# Side-chain changes in a nanobody against an actinomycete GAF domain-containing protein

The starting design was a nanobody (VHH) seated against a mostly helical patch of its target, a GAF domain-containing protein from Actinomycetes. All structures and binding effects described here were computed, and none was measured.

Target sequence: MSDSTGSPANSPATAPETTITRPDHAGENAPGFEVVEAAARAGLGVRLFTVLAWDDERAALQRIHTSHPEEYPVGGEKFMPREAPWPQQVLVRAEPYLGRTPAEVAAVFADWPTIEALGCGSTLNVPVVDAGRTLGSLSLLDVEGHYDELSIPRALRLADLAREPLRAWHTTRSAPTATTESTTNPGGTL

Starting nanobody: EVQLVESGGGVVQPGGSLRLSCAASGFKVSLDLMYWYRQAAGIERELIASITEGGTIYYVDSVKGRFTISRDNSENTMYLQMNSLRAEDTGLYYCAADVLTKDGRIKEYWGQGTLVTVSS

Structure prediction before any mutation:
Amino acid sequence: MSDSTGSPANSPATAPETTITRPDHAGENAPGFEVVEAAARAGLGVRLFTVLAWDDERAALQRIHTSHPEEYPVGGEKFMPREAPWPQQVLVRAEPYLGRTPAEVAAVFADWPTIEALGCGSTLNVPVVDAGRTLGSLSLLDVEGHYDELSIPRALRLADLAREPLRAWHTTRSAPTATTESTTNPGGTL
Amino acid sequence: EVQLVESGGGVVQPGGSLRLSCAASGFKVSLDLMYWYRQAAGIERELIASITEGGTIYYVDSVKGRFTISRDNSENTMYLQMNSLRAEDTGLYYCAADVLTKDGRIKEYWGQGTLVTVSS
């Protein structure tokens, strides 16, 4: 059995994704989200779980927690145009996205081949909102047909649990190590 | 021991308003996920609106802007204010809750429903 440690490149020919971390924290999940992931697994079922932090003023998005660090490592900031369909819906309008089928997942996520390889074919993305502002989002993925409309209120419960650790993350991140600007046309990211 | 009792249903003309109530006992409405379903004749029940223990509210597109979910923690009651009612809003409205029980499990409870009829 071969080692499966390699991290695949998720986007061809794009602006470099630079993870700028302190050496002692490179690639580690932010604290406070393990309990949210466990609750997602117990209450909804989830195969792939990530948390994205959103800085609305700078249009900056950063993965800060992942269940699959080889495929979806935590990383540095990305610029996400607000007008693109996924950020507009989930981050700006703070509306959930429910993709029930592989076609619906592929319609918003350019990295569909990686998602398919993990055995996922449905997704639920919910905003984490505090005092009317979006702090970030949760992404849950599982097999085709796993999530439905009743999944949305239950995922918003998870978003409530994530509010405090996301607030803490934003508060303690007064001096990010570096900002990597990316040029992107696509919608969603995990 | 958990009970949910809906009230406030009735007959109303299109464009009218109704306020539904869901009185809860055996748990506090502030501590658990609560939601409304409706079921029209011959159709599967559908989610209408929800409110989490943290106060996060969700509406399905068909009622957004017309319906308002809320709760009164002191009366242990959830409400659904329904404005600009349409014929397709006719149905049996259930309140429901996902309650964390003492054994650490989440269990879903339902009321018996209250009938809303929108007819000209």

Residues are numbered sequentially along each chain, not by an antibody scheme. The binder's L33, L47 and S50 surrounded target P153, Y37 met target L150, and Y58 lay across target P96, I152 and L156. Acidic binder residues paired with two arginines: D32 and E53 with target R157, and D98 and E108 with target R154. In CDR2, T52, T56 and the G54 backbone hydrogen-bonded to target D160.

## Round 1: G54D+T56H+I106Y

G54D+T56H+I106Y decreased predicted affinity, so the starting design remained the incumbent, the best so far. Both CDR2 changes removed hydrogen bonds to target D160. D54 gained a salt bridge to target R163 but put negative charge beside D160, while Y106 in CDR3 leaned on target R157. The losses around D160 probably outweighed these gains.

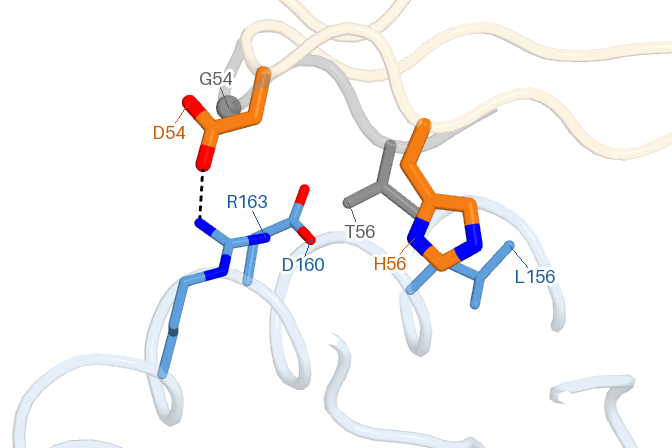
T56H and G54D beside target L156, D160 and R163, with old side chains gray, new ones orange and target residues blue. In every panel, a dashed line is a polar contact in that particular model; the text counts only contacts that most of the models share.

## Round 2: E53D+G54A+R105T

With E53D+G54A+R105T, predicted affinity increased, and this variant became the incumbent. The shorter D53 kept the salt bridge to target R157, although it sat near the like-charged target D160. A54 rested against D160 in place of glycine's backbone hydrogen bond, and the binder's L31 gained a backbone hydrogen bond to R157. Position 105 in CDR3 made no lasting contact before or after. A snugger fit may have helped, but no single change can be credited.

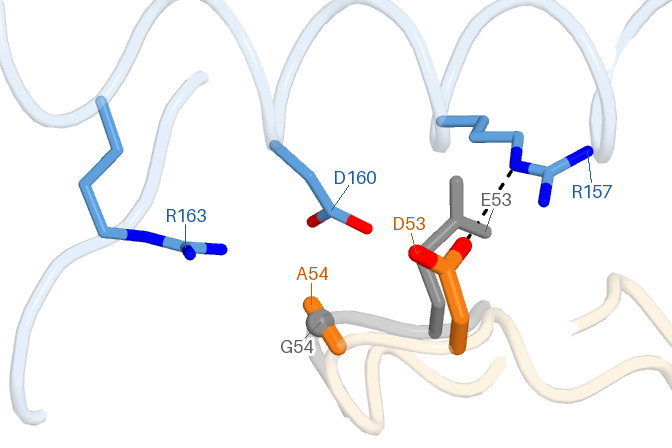
E53D and G54A with target R157, D160 and R163.

## Round 3: D32Q+Y35W+Y58M

The D32Q+Y35W+Y58M variant was expected to be a far weaker binder, and it yielded no reliable pose. In the incumbent, D32 only grazed target R157, whereas Y35 hydrogen-bonded to target R154, and Y58 covered its nonpolar patch and bonded to target E149. Replacing the tyrosines was the likelier cause.

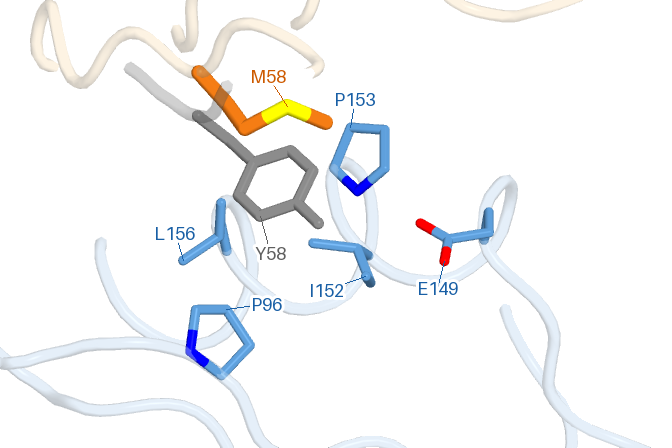
Y58M with target P96, E149, I152, P153 and L156.

## Round 4: S50Q

S50Q alone sharply decreased predicted affinity. The small CDR2 serine had sat directly against target P153, and with glutamine the binder could not be placed with confidence. There was probably no room for a longer side chain.

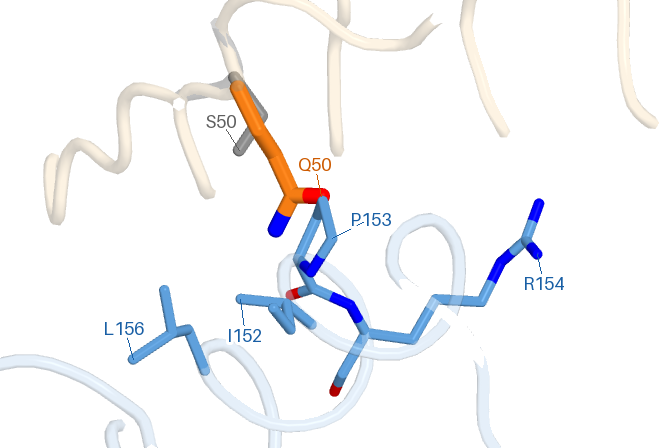
S50Q laid onto the earlier pose, with target I152, P153, R154 and L156.

## Round 5: E108Q

E108Q left predicted affinity about the same and was not kept. Neutralizing this CDR3 residue reduced its salt bridge with target R154 to a glancing contact. The bridge seemed dispensable, perhaps because the binder's D98 also paired with that arginine.

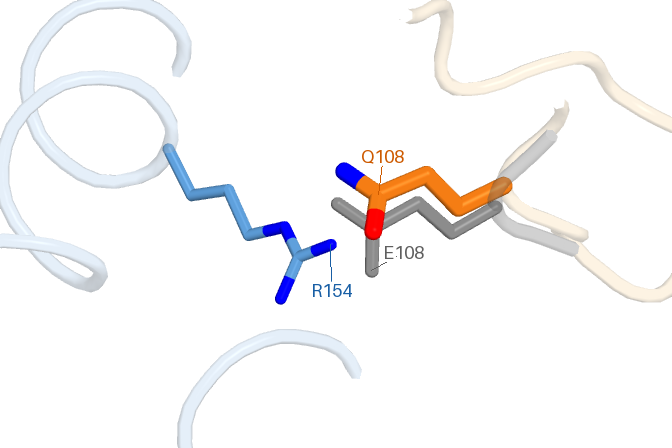
E108Q beside target R154.

## Round 6: A54D

A54D produced a large decrease in predicted affinity, with no dependable pose. It put a carboxylate where alanine had touched target D160. Repulsion between the acids is a plausible explanation, consistent with round 1.

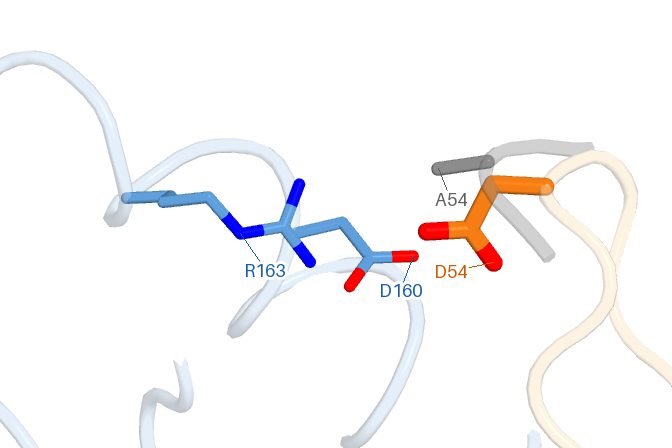
A54D with target D160 and R163.

## Round 7: S50W

With S50W, the nanobody was expected to be a much weaker binder. No credible complex emerged once a bulky indole replaced the serine against target P153. Polar and aromatic replacements had now both done badly, suggesting that size was the problem.

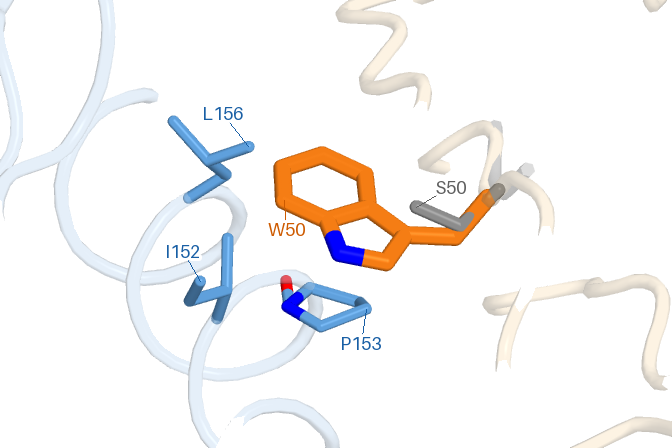
S50W laid onto the earlier pose, with target I152, P153 and L156.

## Round 8: L31P+D32N+Y58D

Predicted affinity decreased steeply with L31P+D32N+Y58D, and the binding geometry was unresolved. In CDR1, L31 had made a backbone hydrogen bond to target R157, which proline might have disturbed, while D32 had contributed little contact. Y58D exchanged a broad ring for a short acid, probably a poor match for target P96, I152 and L156 and the acidic E149.

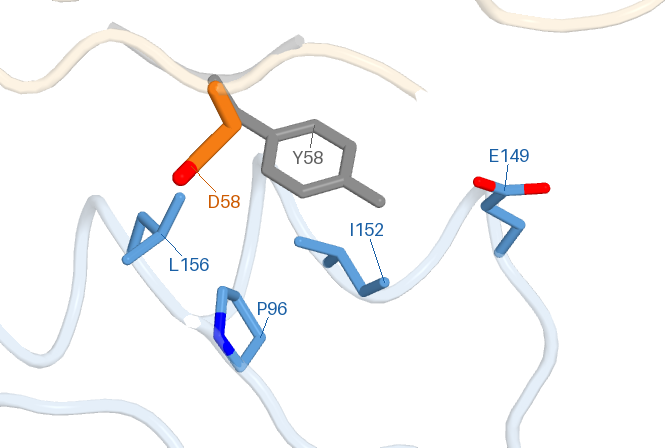
Y58D laid onto the earlier pose, with target P96, E149, I152 and L156.

## Round 9: T56A+Y58R+D98N

T56A+Y58R+D98N greatly decreased predicted affinity and left no trustworthy pose. The changes removed the hydroxyl that bonded to target D160 and R163, the ring over the nonpolar patch, and a charge paired with target R154. Any of these losses could have mattered.

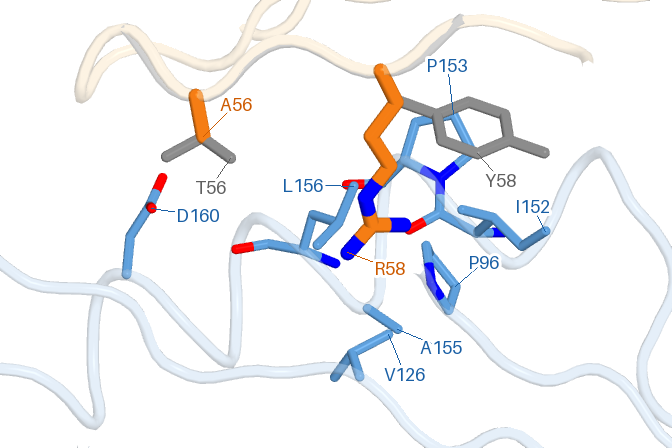
Y58R and T56A laid onto the earlier pose, with target residues including P96, I152, L156 and D160.

## Round 10: L31Q+A54K+D98Q

A far weaker binder was expected from L31Q+A54K+D98Q. Q31 preserved the backbone bond to target R157, and K54 touched target D160 without forming a salt bridge. Q98 still lay against target R154 but lost the charge pairing. That loss or the bulk at position 54 may have been responsible, and new bonds from the binder's D32 and Q98 to R157 did not compensate.

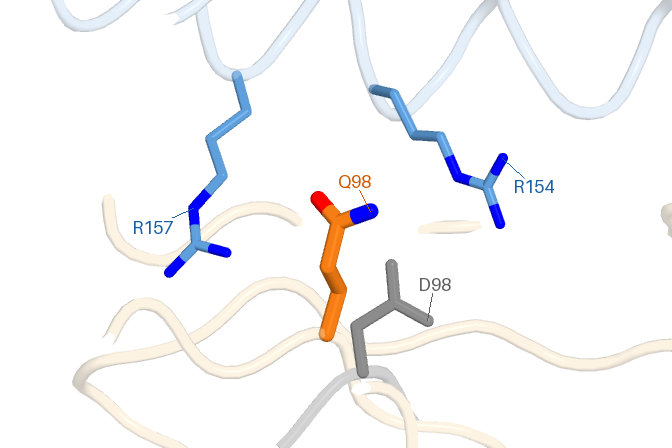
D98Q with target R154 and R157.

## Round 11: T105G

Predicted affinity was essentially unchanged by T105G, and threonine stayed. Neither residue at this CDR3 position engaged the target consistently. A salt bridge appeared between the binder's D32 and target R157, without evident benefit.

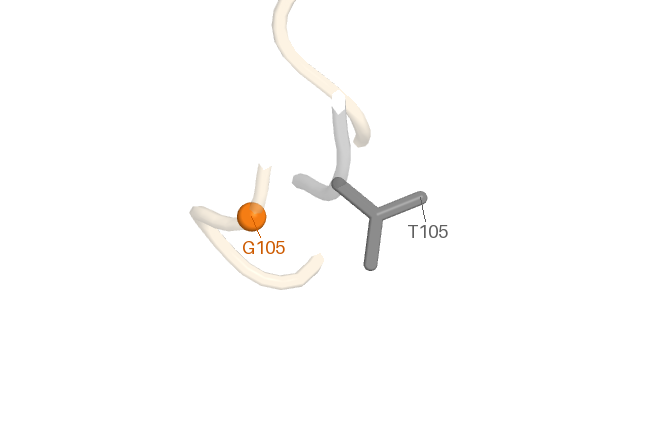
T105G, with no target residue close enough to draw.

## Round 12: D53E+A54F+T56R

D53E+A54F+T56R was expected to give a weaker binder. E53 retained the salt bridge to target R157, F54 reached target L161, and R56 paired with target D160 and bonded to the backbone of target P127. The binder's D32 also bridged to R157. However, the hydrogen bonds of T56 and the L31 backbone were lost. The added contacts do not explain the result, though this loop may simply suit compact residues.

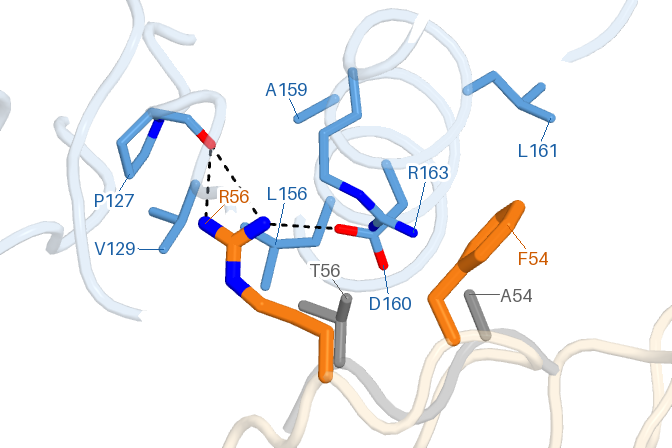
T56R and A54F with target residues including P127, L156, D160 and L161.

## Round 13: A54Y

A54Y decreased predicted affinity. The tyrosine lay against target D160 and R163, whereas alanine had contacted only D160. This isolated change supported the inference that position 54 favored a small residue over a wider contact.

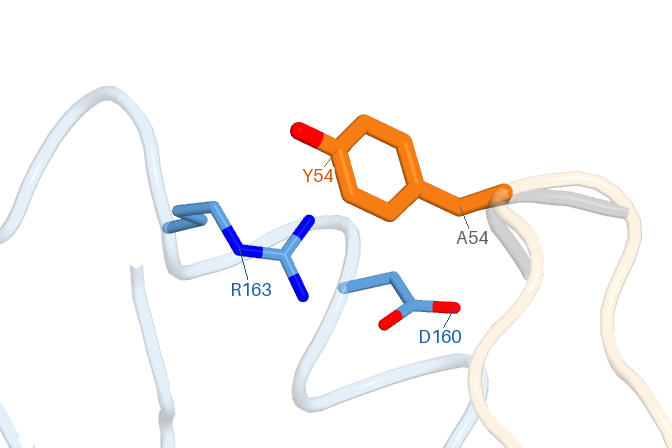
A54Y with target D160 and R163.

## Round 14: Y35M+S50F+Y58W

Y35M+S50F+Y58W brought a large decrease in predicted affinity, and the pose shifted. M35 and F50 both met target L150, which the binder's Y37 no longer reached. W58 touched target E149 but left the nonpolar patch, and the hydrogen bonds from binder positions 31 and 35 disappeared. Bulk at position 50 may have pushed the nanobody out of its seat.

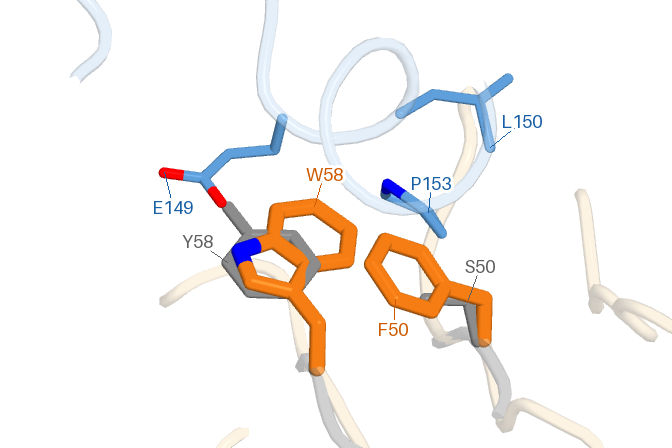
Y58W and S50F with target E149, L150 and P153, the old binder laid onto the new pose.

## Round 15: D32P

D32P greatly increased predicted affinity and was carried into the new incumbent. Like the aspartate, the proline only brushed target R157, and the differences lay elsewhere. The binder's Y58 added packing against target E149, and I106 settled onto target G43 and R154. Meanwhile, Y35 lost its hydrogen bond to R154, and framework K64 lost its salt bridge to target E95. Proline restricts the backbone and may have held CDR1 in a favorable shape, since its own contacts do not account for the gain.

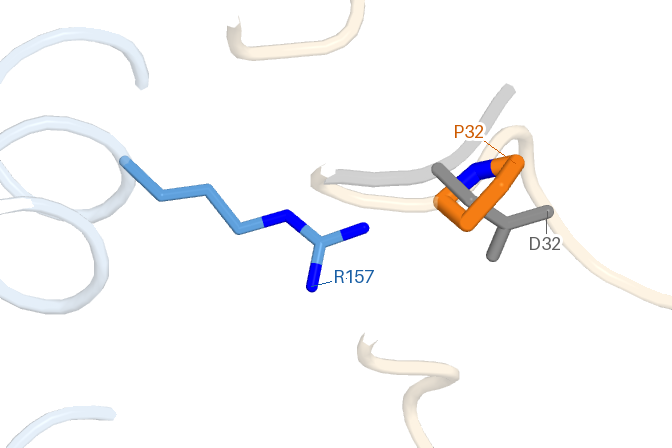
D32P beside target R157.

## Round 16: L33K+I57L+D98L

The L33K+I57L+D98L variant was expected to be a much weaker binder, and it adopted a different pose. L33 had spanned target P153, R154 and R157, but K33 engaged target H146, D148 and L150. L98 could not keep the salt bridge to R154, and L57 lost a faint contact with target L156. Putting charge at a packing site while removing it from a salt bridge probably undermined the original fit.

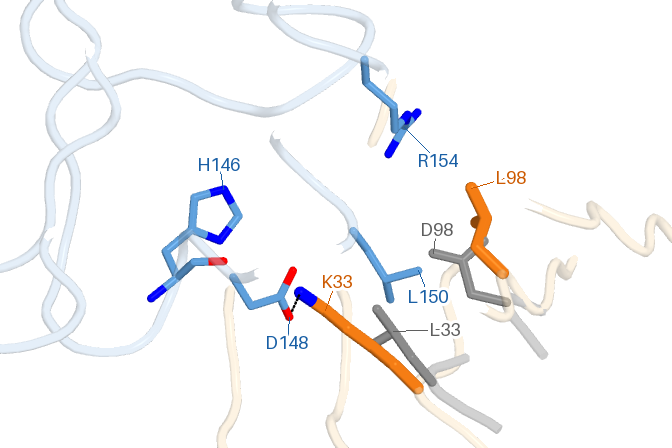
L33K and D98L with target H146, D148, L150 and R154, the old binder laid onto the new pose.

## Round 17: S50R+T56L+Y58N

For S50R+T56L+Y58N, predicted affinity decreased sharply, and no convincing pose was found. Arginine probably crowded target P153, leucine lacked the hydroxyl that had bonded to target D160, and asparagine offered little of tyrosine's packing surface. Their individual effects could not be separated.

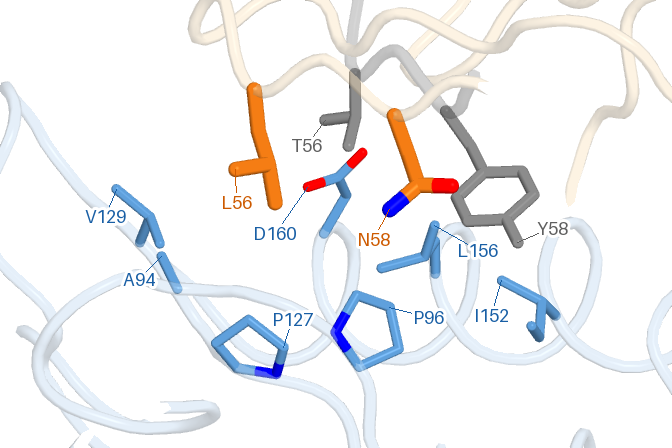
Y58N and T56L with target residues including P96, I152, L156 and D160.

## Round 18: I106H

I106H made no appreciable difference to predicted affinity and was not adopted. This CDR3 histidine stayed against target R154 and added a hydrogen bond to it, but lost isoleucine's contact with target G43. The two effects may have cancelled.

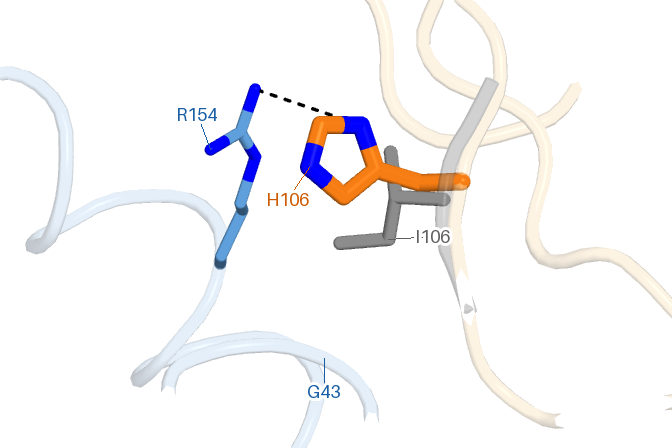
I106H with target G43 and R154.

## Final design: D32P+E53D+G54A+R105T

The best design combined the changes from rounds 2 and 15 and was expected to be a far stronger binder than the start, with a confidently modelled interface.

Final nanobody: EVQLVESGGGVVQPGGSLRLSCAASGFKVSLPLMYWYRQAAGIERELIASITDAGTIYYVDSVKGRFTISRDNSENTMYLQMNSLRAEDTGLYYCAADVLTKDGTIKEYWGQGTLVTVSS

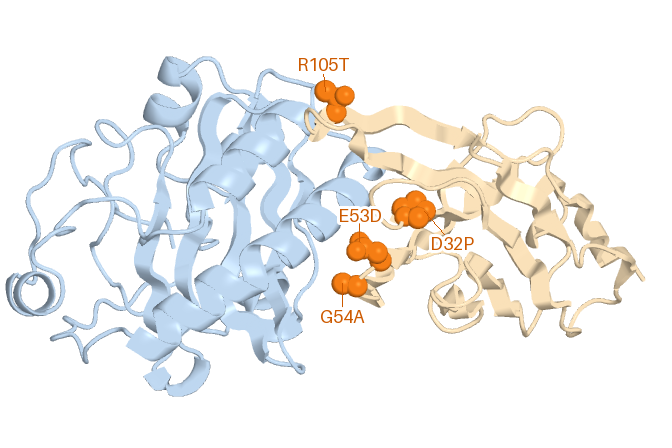
The final complex, with the target pale blue, the binder pale orange and side chains that differ from the start as orange spheres.

## What the predictions favored

The predictions favored a close fit around target P153 and L156, supplied by nonpolar L33, small S50 and aromatic Y58 on the binder. Every variant that enlarged position 50 or replaced Y58 fared far worse, although Y58 was never changed alone. Proline was favored at binder position 32, apparently for loop shape.

Around target D160, the preferred binder residues were compact: hydrogen-bonding threonines at 52 and 56, and alanine at 54. Target R154 appeared to need an acid at binder position 98, though that evidence came only from combined changes. Binder positions 105, 106 and 108 each tolerated a substitution.

On these predictions, a binder should avoid bulk at 50, acidic or large residues at 54, and probably charge at 33 or 58, even where such changes offer extra contacts or a new salt bridge.